# Reading a minibinder interface on an MPN domain protein

The target, an MPN domain-containing protein from Chloroflexota, has this sequence: MNQYPAPYLSLKKETLSTLFEDISQRPDIEACGVLLGSIDAHGNWHVDQAYPLRNTAASPVYFEFAPDELLQIELLSPGQVIGVYHSHPTGFPRASATDCENMQRVNQDQQIPWAWIIIRGPFDAASLHTMHGEITPSSMIAYHHFECTGLKIIPIVIQSS

The starting design, a minibinder of 63 residues, has this one: RRFNIFAFMLKLMRYYRKLIEESGGSLDEKAIREMLKGFTEEEADEIIKYVKKFVKELKEMMK

Here is the predicted structure of the unmutated complex.
Amino acid sequence: MNQYPAPYLSLKKETLSTLFEDISQRPDIEACGVLLGSIDAHGNWHVDQAYPLRNTAASPVYFEFAPDELLQIELLSPGQVIGVYHSHPTGFPRASATDCENMQRVNQDQQIPWAWIIIRGPFDAASLHTMHGEITPSSMIAYHHFECTGLKIIPIVIQSS
Amino acid sequence: RRFNIFAFMLKLMRYYRKLIEESGGSLDEKAIREMLKGFTEEEADEIIKYVKKFVKELKEMMK
Repeated sequence: MNQYPAPYLSLKKETLSTLFEDISQRPDIEACGVLLGSIDAHGNWHVDQAYPLRNTAASPVYFEFAPDELLQIELLSPGQVIGVYHSHPTGFPRASATDCENMQRVNQDQQIPWAWIIIRGPFDAASLHTMHGEITPSSMIAYHHFECTGLKIIPIVIQSS
Repeated sequence: RRFNIFAFMLKLMRYYRKLIEESGGSLDEKAIREMLKGFTEEEADEIIKYVKKFVKELKEMMK
């Protein structure tokens, strides 16, 4: 039987608080960071924490990491980077063309099995207030670019710690 | 755009960590440049710079 495992991405509930805190500090630019955890034998992403990183572009429509920060993460948390997240403060609900190109390059061309989480705005004060200190799961969408089938949305499952 | 660089940089850091920890291998810049044929010279220089920095810091931690 050629049955693919149903790939999903699990998040711990406190990750929603970490994302909220990060976005609240920089609601007008793309908040971004790495997802730390593991990928299981069935191809599911198990995110243990989101780790915010500086957006060196400081832009509402683009993000870029500092290589020194990535180096330190790999040194201190070896093998734990399994993906990235970034926000869309403009409210755009899907991956941009640039996001899709990055996903294809990394997942398909480089054979790196990252998952990608996008969190959509708006993040004005009223919107943030309604979230009660946690990013609303419905504002998040996860992606992976599969070798044969292309870009797919990955179901997100929230887990209690 | 720069995610080719960042993701591949992490991939090489993982590769060299494994090599150094398991066999005591060392960084070979010429071999790394061969793996980077699909990148521009500027991109390859940046990747090599940070992979070298990673290997140096890793070896200091291992004593």

The target site includes a hydrophobic patch formed by Phe63, Phe65, Val106, Trp114 and Trp116. Beside it, a helix presents the nonpolar Pro67, Leu70, Leu71 and Leu75 along with the acidic Asp68 and Glu74. Helix 1 of the binder runs across both regions, while its helix 3 lies against that target helix.

Every structure and outcome here comes from computation, and none has been measured. Each design is made from, and compared with, the best one so far, called the reference. Its substitutions carry forward only if it replaces that reference.

## F54L

What happens when leucine replaces Phe54 in the binder's helix 3?

Prediction: Predicted affinity falls sharply. Phe54 rests against target Leu71, Glu74 and Leu75, whereas the model cannot place the leucine variant with confidence. The broad ring may cover this surface in a way the smaller side chain cannot, though there are no reliable new contacts to check that against.

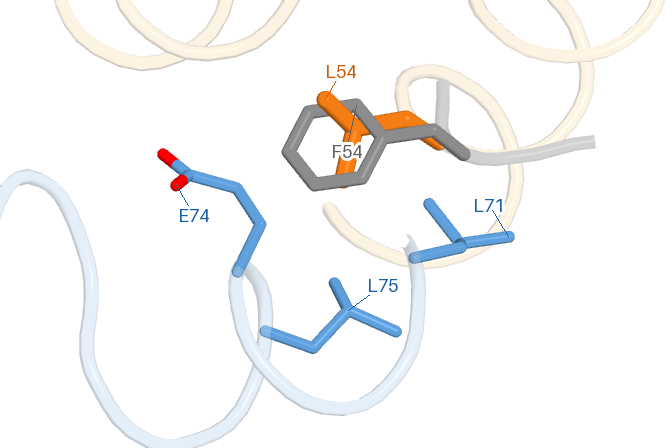
F54L beside target Leu71, Glu74 and Leu75, with the old side chain in gray, the new one in orange and target residues in blue. Throughout, dashed lines are the polar contacts of just the one model drawn; the text follows the consensus of the predictions, so the two can differ.

## A7I

How does the design fare with isoleucine in place of Ala7 in helix 1?

Prediction: It ranks worse. Ala7 sits against target Val106 and Trp114. Isoleucine also reaches Gln110 and Ile112, and binder Lys11 gains a hydrogen bond to Gln110. However, binder Phe3 loses target Phe65 and Val84, and binder Leu10 loses target Leu70. The added bulk seems to prop the helix away from its other partners.

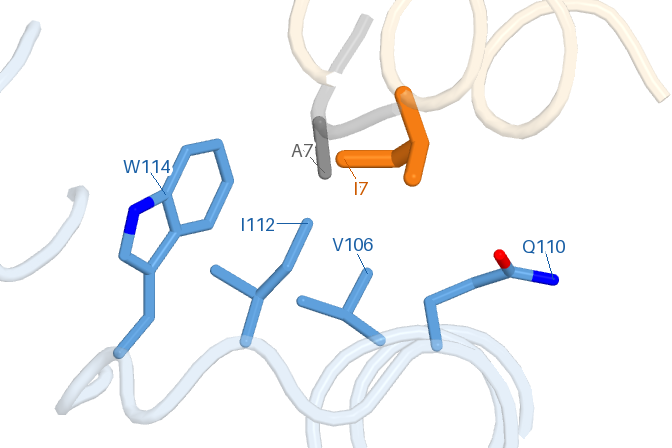
A7I among target Val106, Gln110, Ile112 and Trp114.

## N4A

What follows from changing Asn4, early in helix 1, to alanine?

Prediction: The substitution is expected to hurt. Both residues lie against target Arg105 and make a backbone hydrogen bond to Gln110, so the contacts do not explain the drop.

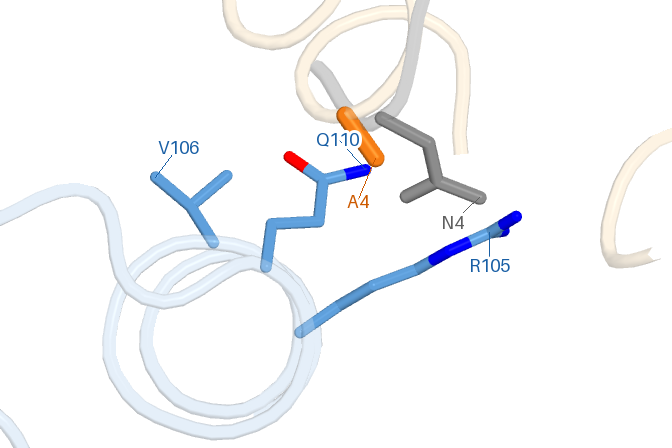
N4A near target Arg105, Val106 and Gln110.

## R14K

How does lysine compare with Arg14 in helix 1?

Prediction: The design is far less likely to bind, by the model. Arg14 lies against target Glu74 and Gly79, forms a salt bridge with Glu74 and donates a hydrogen bond to the Val81 backbone. Lysine only grazes Glu74 and Gly79, and binder Arg2 and Phe6 lose their hold on target Glu64. Since the charge is unchanged, arginine's reach and its flat, hydrogen-bonding guanidinium group probably make the difference.

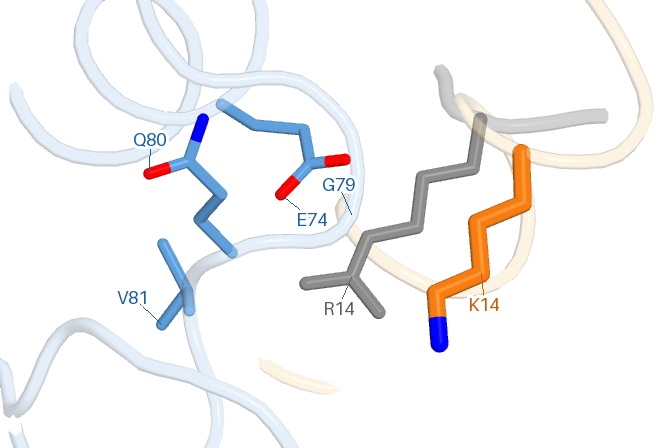
R14K with target Glu74, Gly79, Gln80 and Val81.

## F6Y and M13F

What is the effect of changing Phe6 to tyrosine and Met13 to phenylalanine, both in helix 1?

Prediction: Predicted affinity rises, and this design becomes the reference. Tyr6 keeps the packing against target Phe65 and Leu70, gives up Glu64 and Pro67, and adds a hydrogen bond to the Phe65 backbone. Phe13 meets target Leu71 and Glu74, as methionine does, while binder Arg2 loses its salt bridge to Glu64. The new hydroxyl and the rigid ring at position 13 could each help, but their contributions cannot be separated.

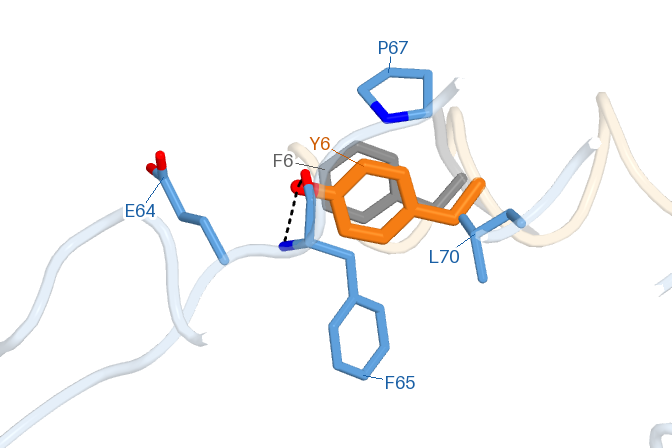
F6Y alongside target Glu64, Phe65, Pro67 and Leu70.

## R2Y and M9I

What if helix 1 takes tyrosine for Arg2 and isoleucine for Met9?

Prediction: The design ranks about the same, so the reference stands. Arg2 leans on target Glu64, but tyrosine finds no lasting partner. Met9 packs against target Pro67, while isoleucine only brushes Pro67 and Leu70. Binder Asn4 gains a hydrogen bond to target Arg105, which may offset these losses, or they may simply matter little.

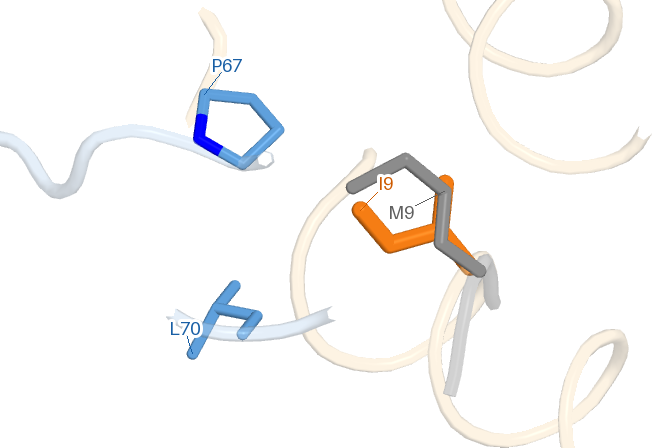
M9I next to target Pro67 and Leu70.

## N4A with Tyr6 and Phe13

What does replacing Asn4 with alanine do in the current reference?

Prediction: Predicted affinity is essentially unchanged, and Asn4 stays. Here asparagine rests on target Arg105 and hydrogen-bonds to Gln110, whereas alanine makes only faint contact with Arg105, Val106 and Gln110. The same substitution ranks worse in the starting design, so its effect appears to depend on the surrounding sequence.

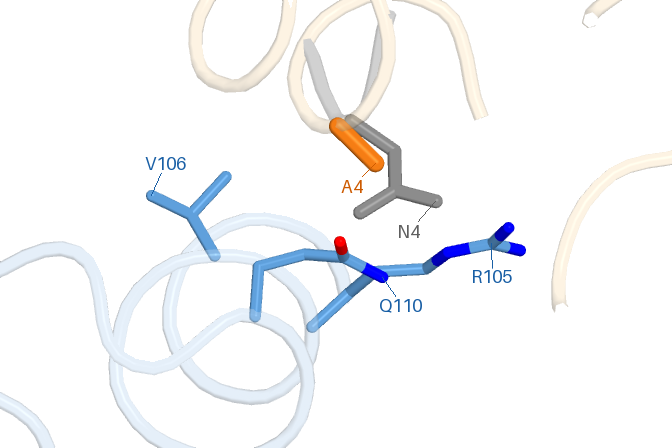
N4A facing target Arg105, Val106 and Gln110.

## A7L

How does leucine do in place of the binder's Ala7?

Prediction: The predicted effect is strongly negative. Alanine in this reference fits against target Val106, Ile112 and Trp114, and leucine keeps only Val106 and Trp114. Binder Phe3 also parts from Trp114, and binder Leu10 from target Val81. As with isoleucine, the neighbors one helical turn to either side lose packing, which suggests that a small residue lets the helix sit close.

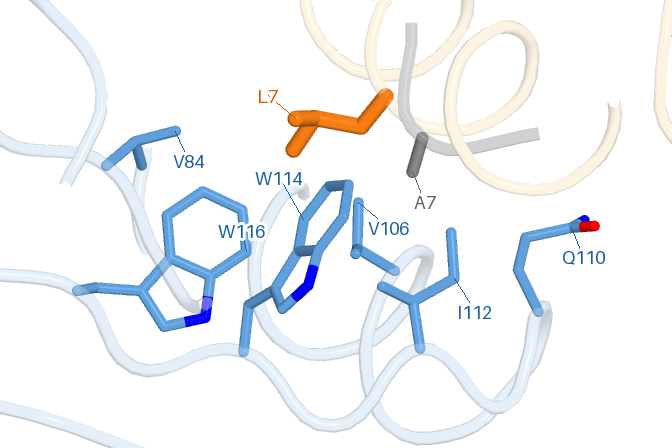
A7L amid target Val84, Val106, Gln110, Ile112, Trp114 and Trp116.

## F8M

What comes of exchanging Phe8 in helix 1 for methionine?

Prediction: The predicted effect is neutral, and the substitution is not kept. Either side chain lies against target Gln110, so this contact apparently does not require an aromatic ring.

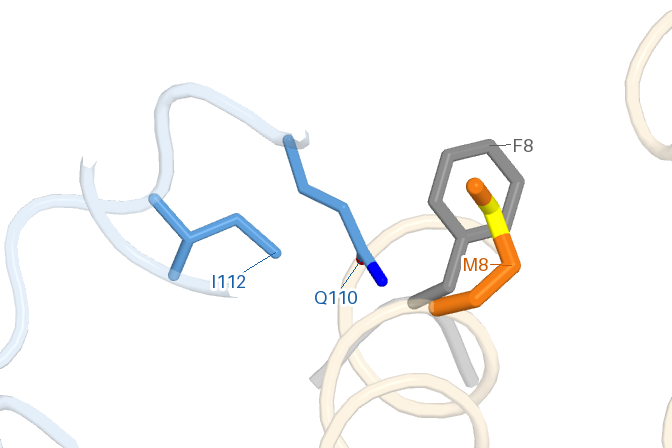
F8M beside target Gln110 and Ile112.

## R17V and E57L

How does the design respond to valine for Arg17 in helix 1 and leucine for Glu57 in helix 3?

Prediction: It ranks worse. Val17 still touches target Pro78 but lacks arginine's hydrogen bonds to the backbone of Glu74 and Leu75. Leu57 still touches target Leu75 but lacks glutamate's hydrogen bond to Gln72. Binder Arg14 also loses its packing and salt bridge with Glu74. The missing polar contacts are a plausible cause, though neither substitution is tested alone.

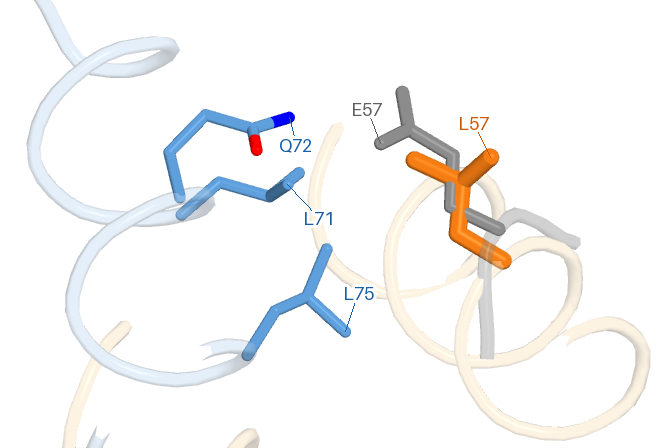
E57L near target Leu71, Gln72 and Leu75.

## M61L

What happens when Met61, late in helix 3, becomes leucine?

Prediction: The design is about as likely to bind, by the model, and Met61 remains. Both residues cover target Leu75, suggesting that either nonpolar side chain serves here.

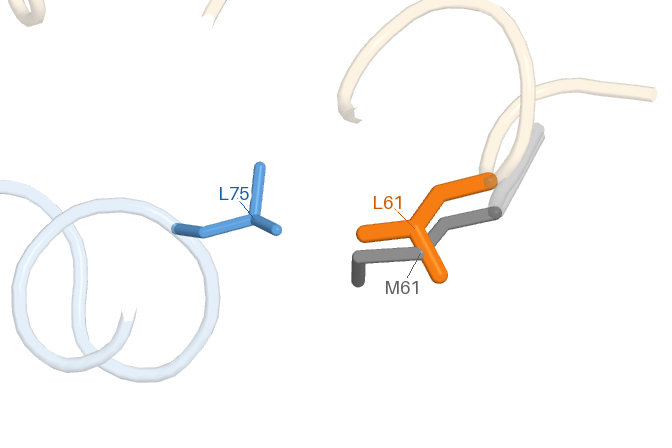
M61L against target Leu75.

## F3M

How does methionine compare with Phe3 in helix 1?

Prediction: The design ranks better and becomes the reference. Met3 retains phenylalanine's contacts with target Phe63, Phe65, Asn102, Trp114 and Trp116, though not Val84, and binder Tyr6 now reaches target Glu64. A flexible, sulfur-containing chain often packs well among aromatic rings, and it may settle into this pocket more easily than a rigid ring does.

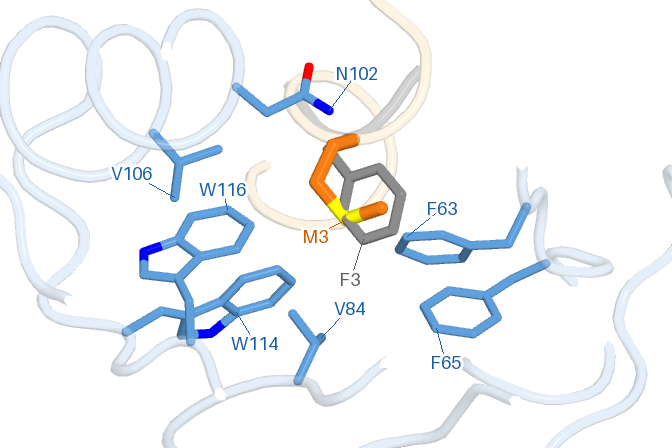
F3M among target Phe63, Phe65, Val84, Asn102, Val106, Trp114 and Trp116.

## Y6N and L10V

What is the result of changing Tyr6 to asparagine and Leu10 to valine in helix 1?

Prediction: Predicted affinity holds roughly level, and neither substitution carries forward. Asn6 preserves the hydrogen bond to the target's Phe65 backbone and the contact with Leu70, but no longer packs against Glu64 or Phe65. Val10 keeps target Leu70 and Trp114 and loses Val81. Binder Arg2 regains its salt bridge to Glu64, so polar contacts may make up for the reduced packing.

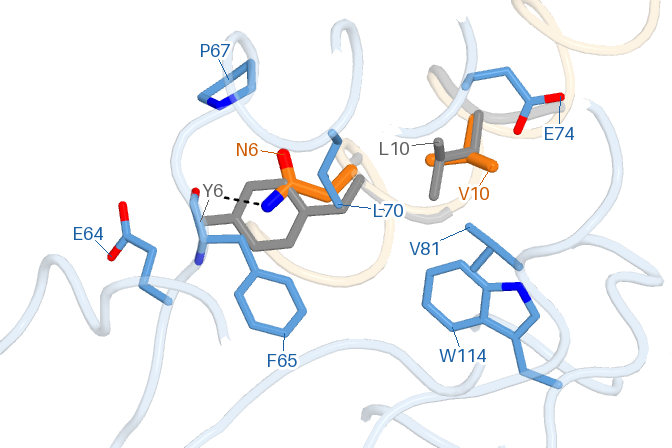
Y6N and L10V with target Glu64, Phe65, Pro67, Leu70, Glu74, Val81 and Trp114.

## R1S and Y50V

What if serine replaces Arg1 at the binder's N-terminus and valine replaces Tyr50 in helix 3?

Prediction: The ranking hardly moves, so the reference is retained. Arg1 puts a positive charge near target Arg105, while serine removes that likely repulsion and hydrogen-bonds to Asn102. Valine keeps tyrosine's contact with target Pro67 but not with Asp68. A gain and a loss may cancel, or both may be minor.

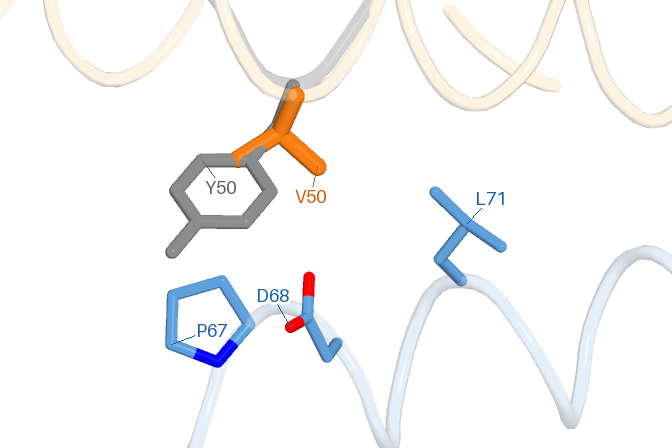
Y50V beside target Pro67, Asp68 and Leu71.

## L10V and Y50R

How does the binder fare with valine for Leu10 and arginine for Tyr50?

Prediction: Together they are expected to hurt. Leu10 touches target Leu70, Val81 and Trp114, but valine reaches only Trp114. Arg50 keeps tyrosine's packing against target Pro67 and Asp68 and adds a salt bridge to Asp68. This design alone cannot show which substitution is responsible.

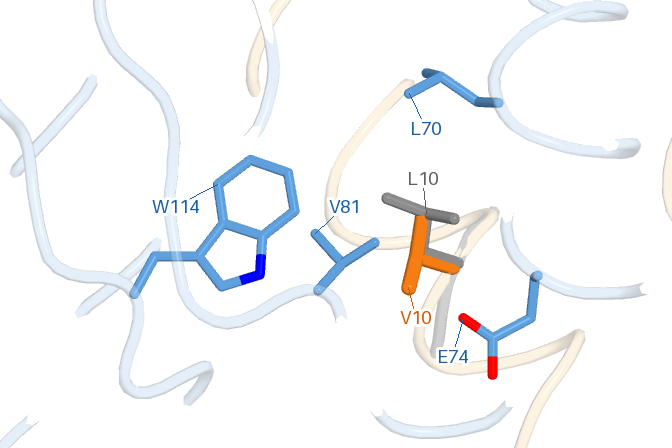
L10V near target Leu70, Glu74, Val81 and Trp114.

## L10V

What does changing binder Leu10 to valine do by itself?

Prediction: It is expected to make little difference, and Leu10 stays. Valine keeps target Trp114 and trades Leu70 and Val81 for Glu74, while binder Arg1 gains a backbone hydrogen bond to target Asn102. A shorter hydrophobic side chain seems tolerated, which points toward Y50R in the preceding pair.

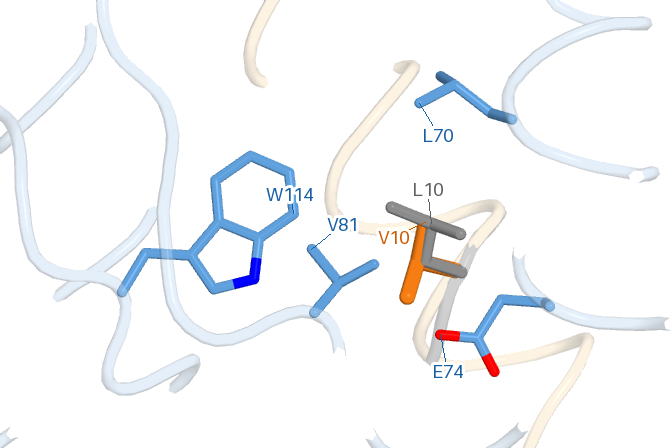
L10V on its own, with target Leu70, Glu74, Val81 and Trp114.

## A7P and F39H

What follows when Ala7 in helix 1 becomes proline and Phe39 in a binder loop becomes histidine?

Prediction: Predicted affinity falls. Proline keeps alanine's contacts with target Val106, Ile112 and Trp114, but histidine only skims Gln110, where Phe39 packs. Binder Asn4 gains a backbone hydrogen bond to Gln110 and Met9 reaches target Leu70, while Tyr6 loses target Glu64. Proline lacks the amide hydrogen that a helix relies on and may strain helix 1, although the loop substitution could also contribute.

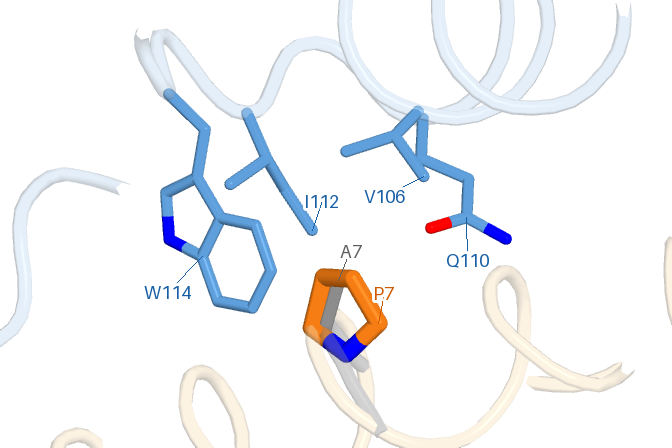
A7P among target Val106, Gln110, Ile112 and Trp114.

## Y50R

What does changing binder Tyr50 to arginine do by itself?

Prediction: The design is less likely to bind, by the model. Arginine again keeps target Pro67 and Asp68 and forms a salt bridge with Asp68. Binder Met9 gains target Leu70, but binder Tyr6 and Leu58 lose target Glu64 and Leu75, respectively. Y50R is thus enough to lower the ranking without L10V. Perhaps the new ion pair does not repay the cost of ordering a long side chain and shifting other contacts.

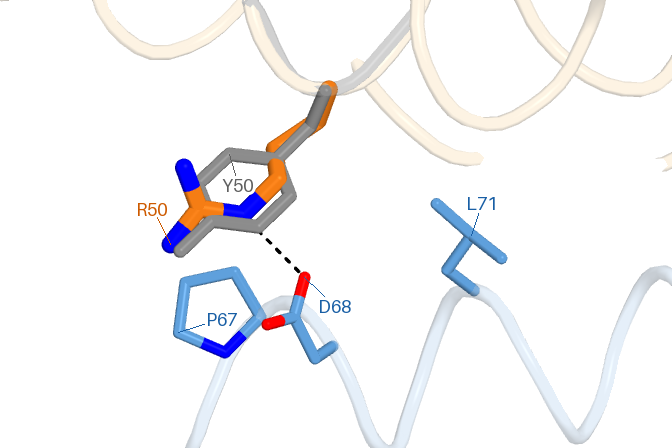
Y50R facing target Pro67, Asp68 and Leu71.

## The resulting design

The best design overall carries F3M, F6Y and M13F. It ranks better than the starting design, and its interface is predicted with confidence.

Its sequence is: RRMNIYAFMLKLFRYYRKLIEESGGSLDEKAIREMLKGFTEEEADEIIKYVKKFVKELKEMMK

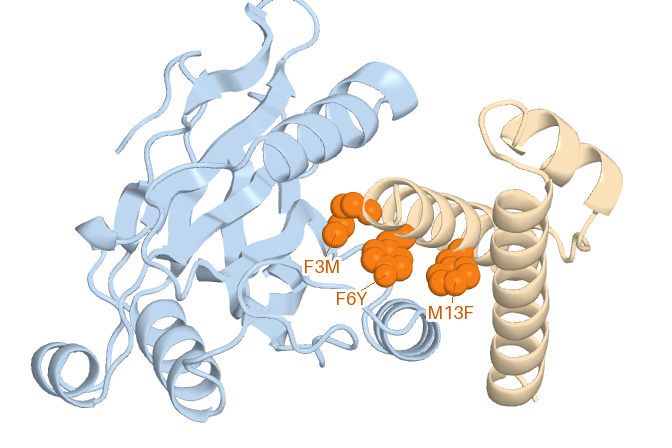
The whole final complex, with the target in pale blue, the binder in pale orange and the side chains changed by F3M, F6Y and M13F as orange spheres.

## What this target wants from a binder

The predictions favor a helix 1 that lies close to the hydrophobic patch. At binder position 3, methionine is preferred over phenylalanine in the aromatic pocket. Position 7 does best as alanine against target Val106 and Trp114, while position 10 accepts leucine or valine. Tyr6, which hydrogen-bonds to the target's Phe65 backbone, is favored jointly with Phe13.

Along the target helix, the model prefers the ring of binder Phe54 over Leu71 and Leu75, and the long reach of binder Arg14 beside Glu74. It also favors keeping the binder's hydrogen-bonding Arg17 and Glu57, judged as a pair. Binder positions 8 and 61 tolerate the nonpolar exchanges tried, and positions 1, 2 and 9 look permissive in paired substitutions. Asparagine is the safer choice at position 4.

The predictions argue against bulk or, less certainly, proline at position 7, and against lysine at 14, leucine at 54 and arginine at 50. An added contact or salt bridge is not in itself a predicted gain, so check what happens to the packing across the rest of the interface.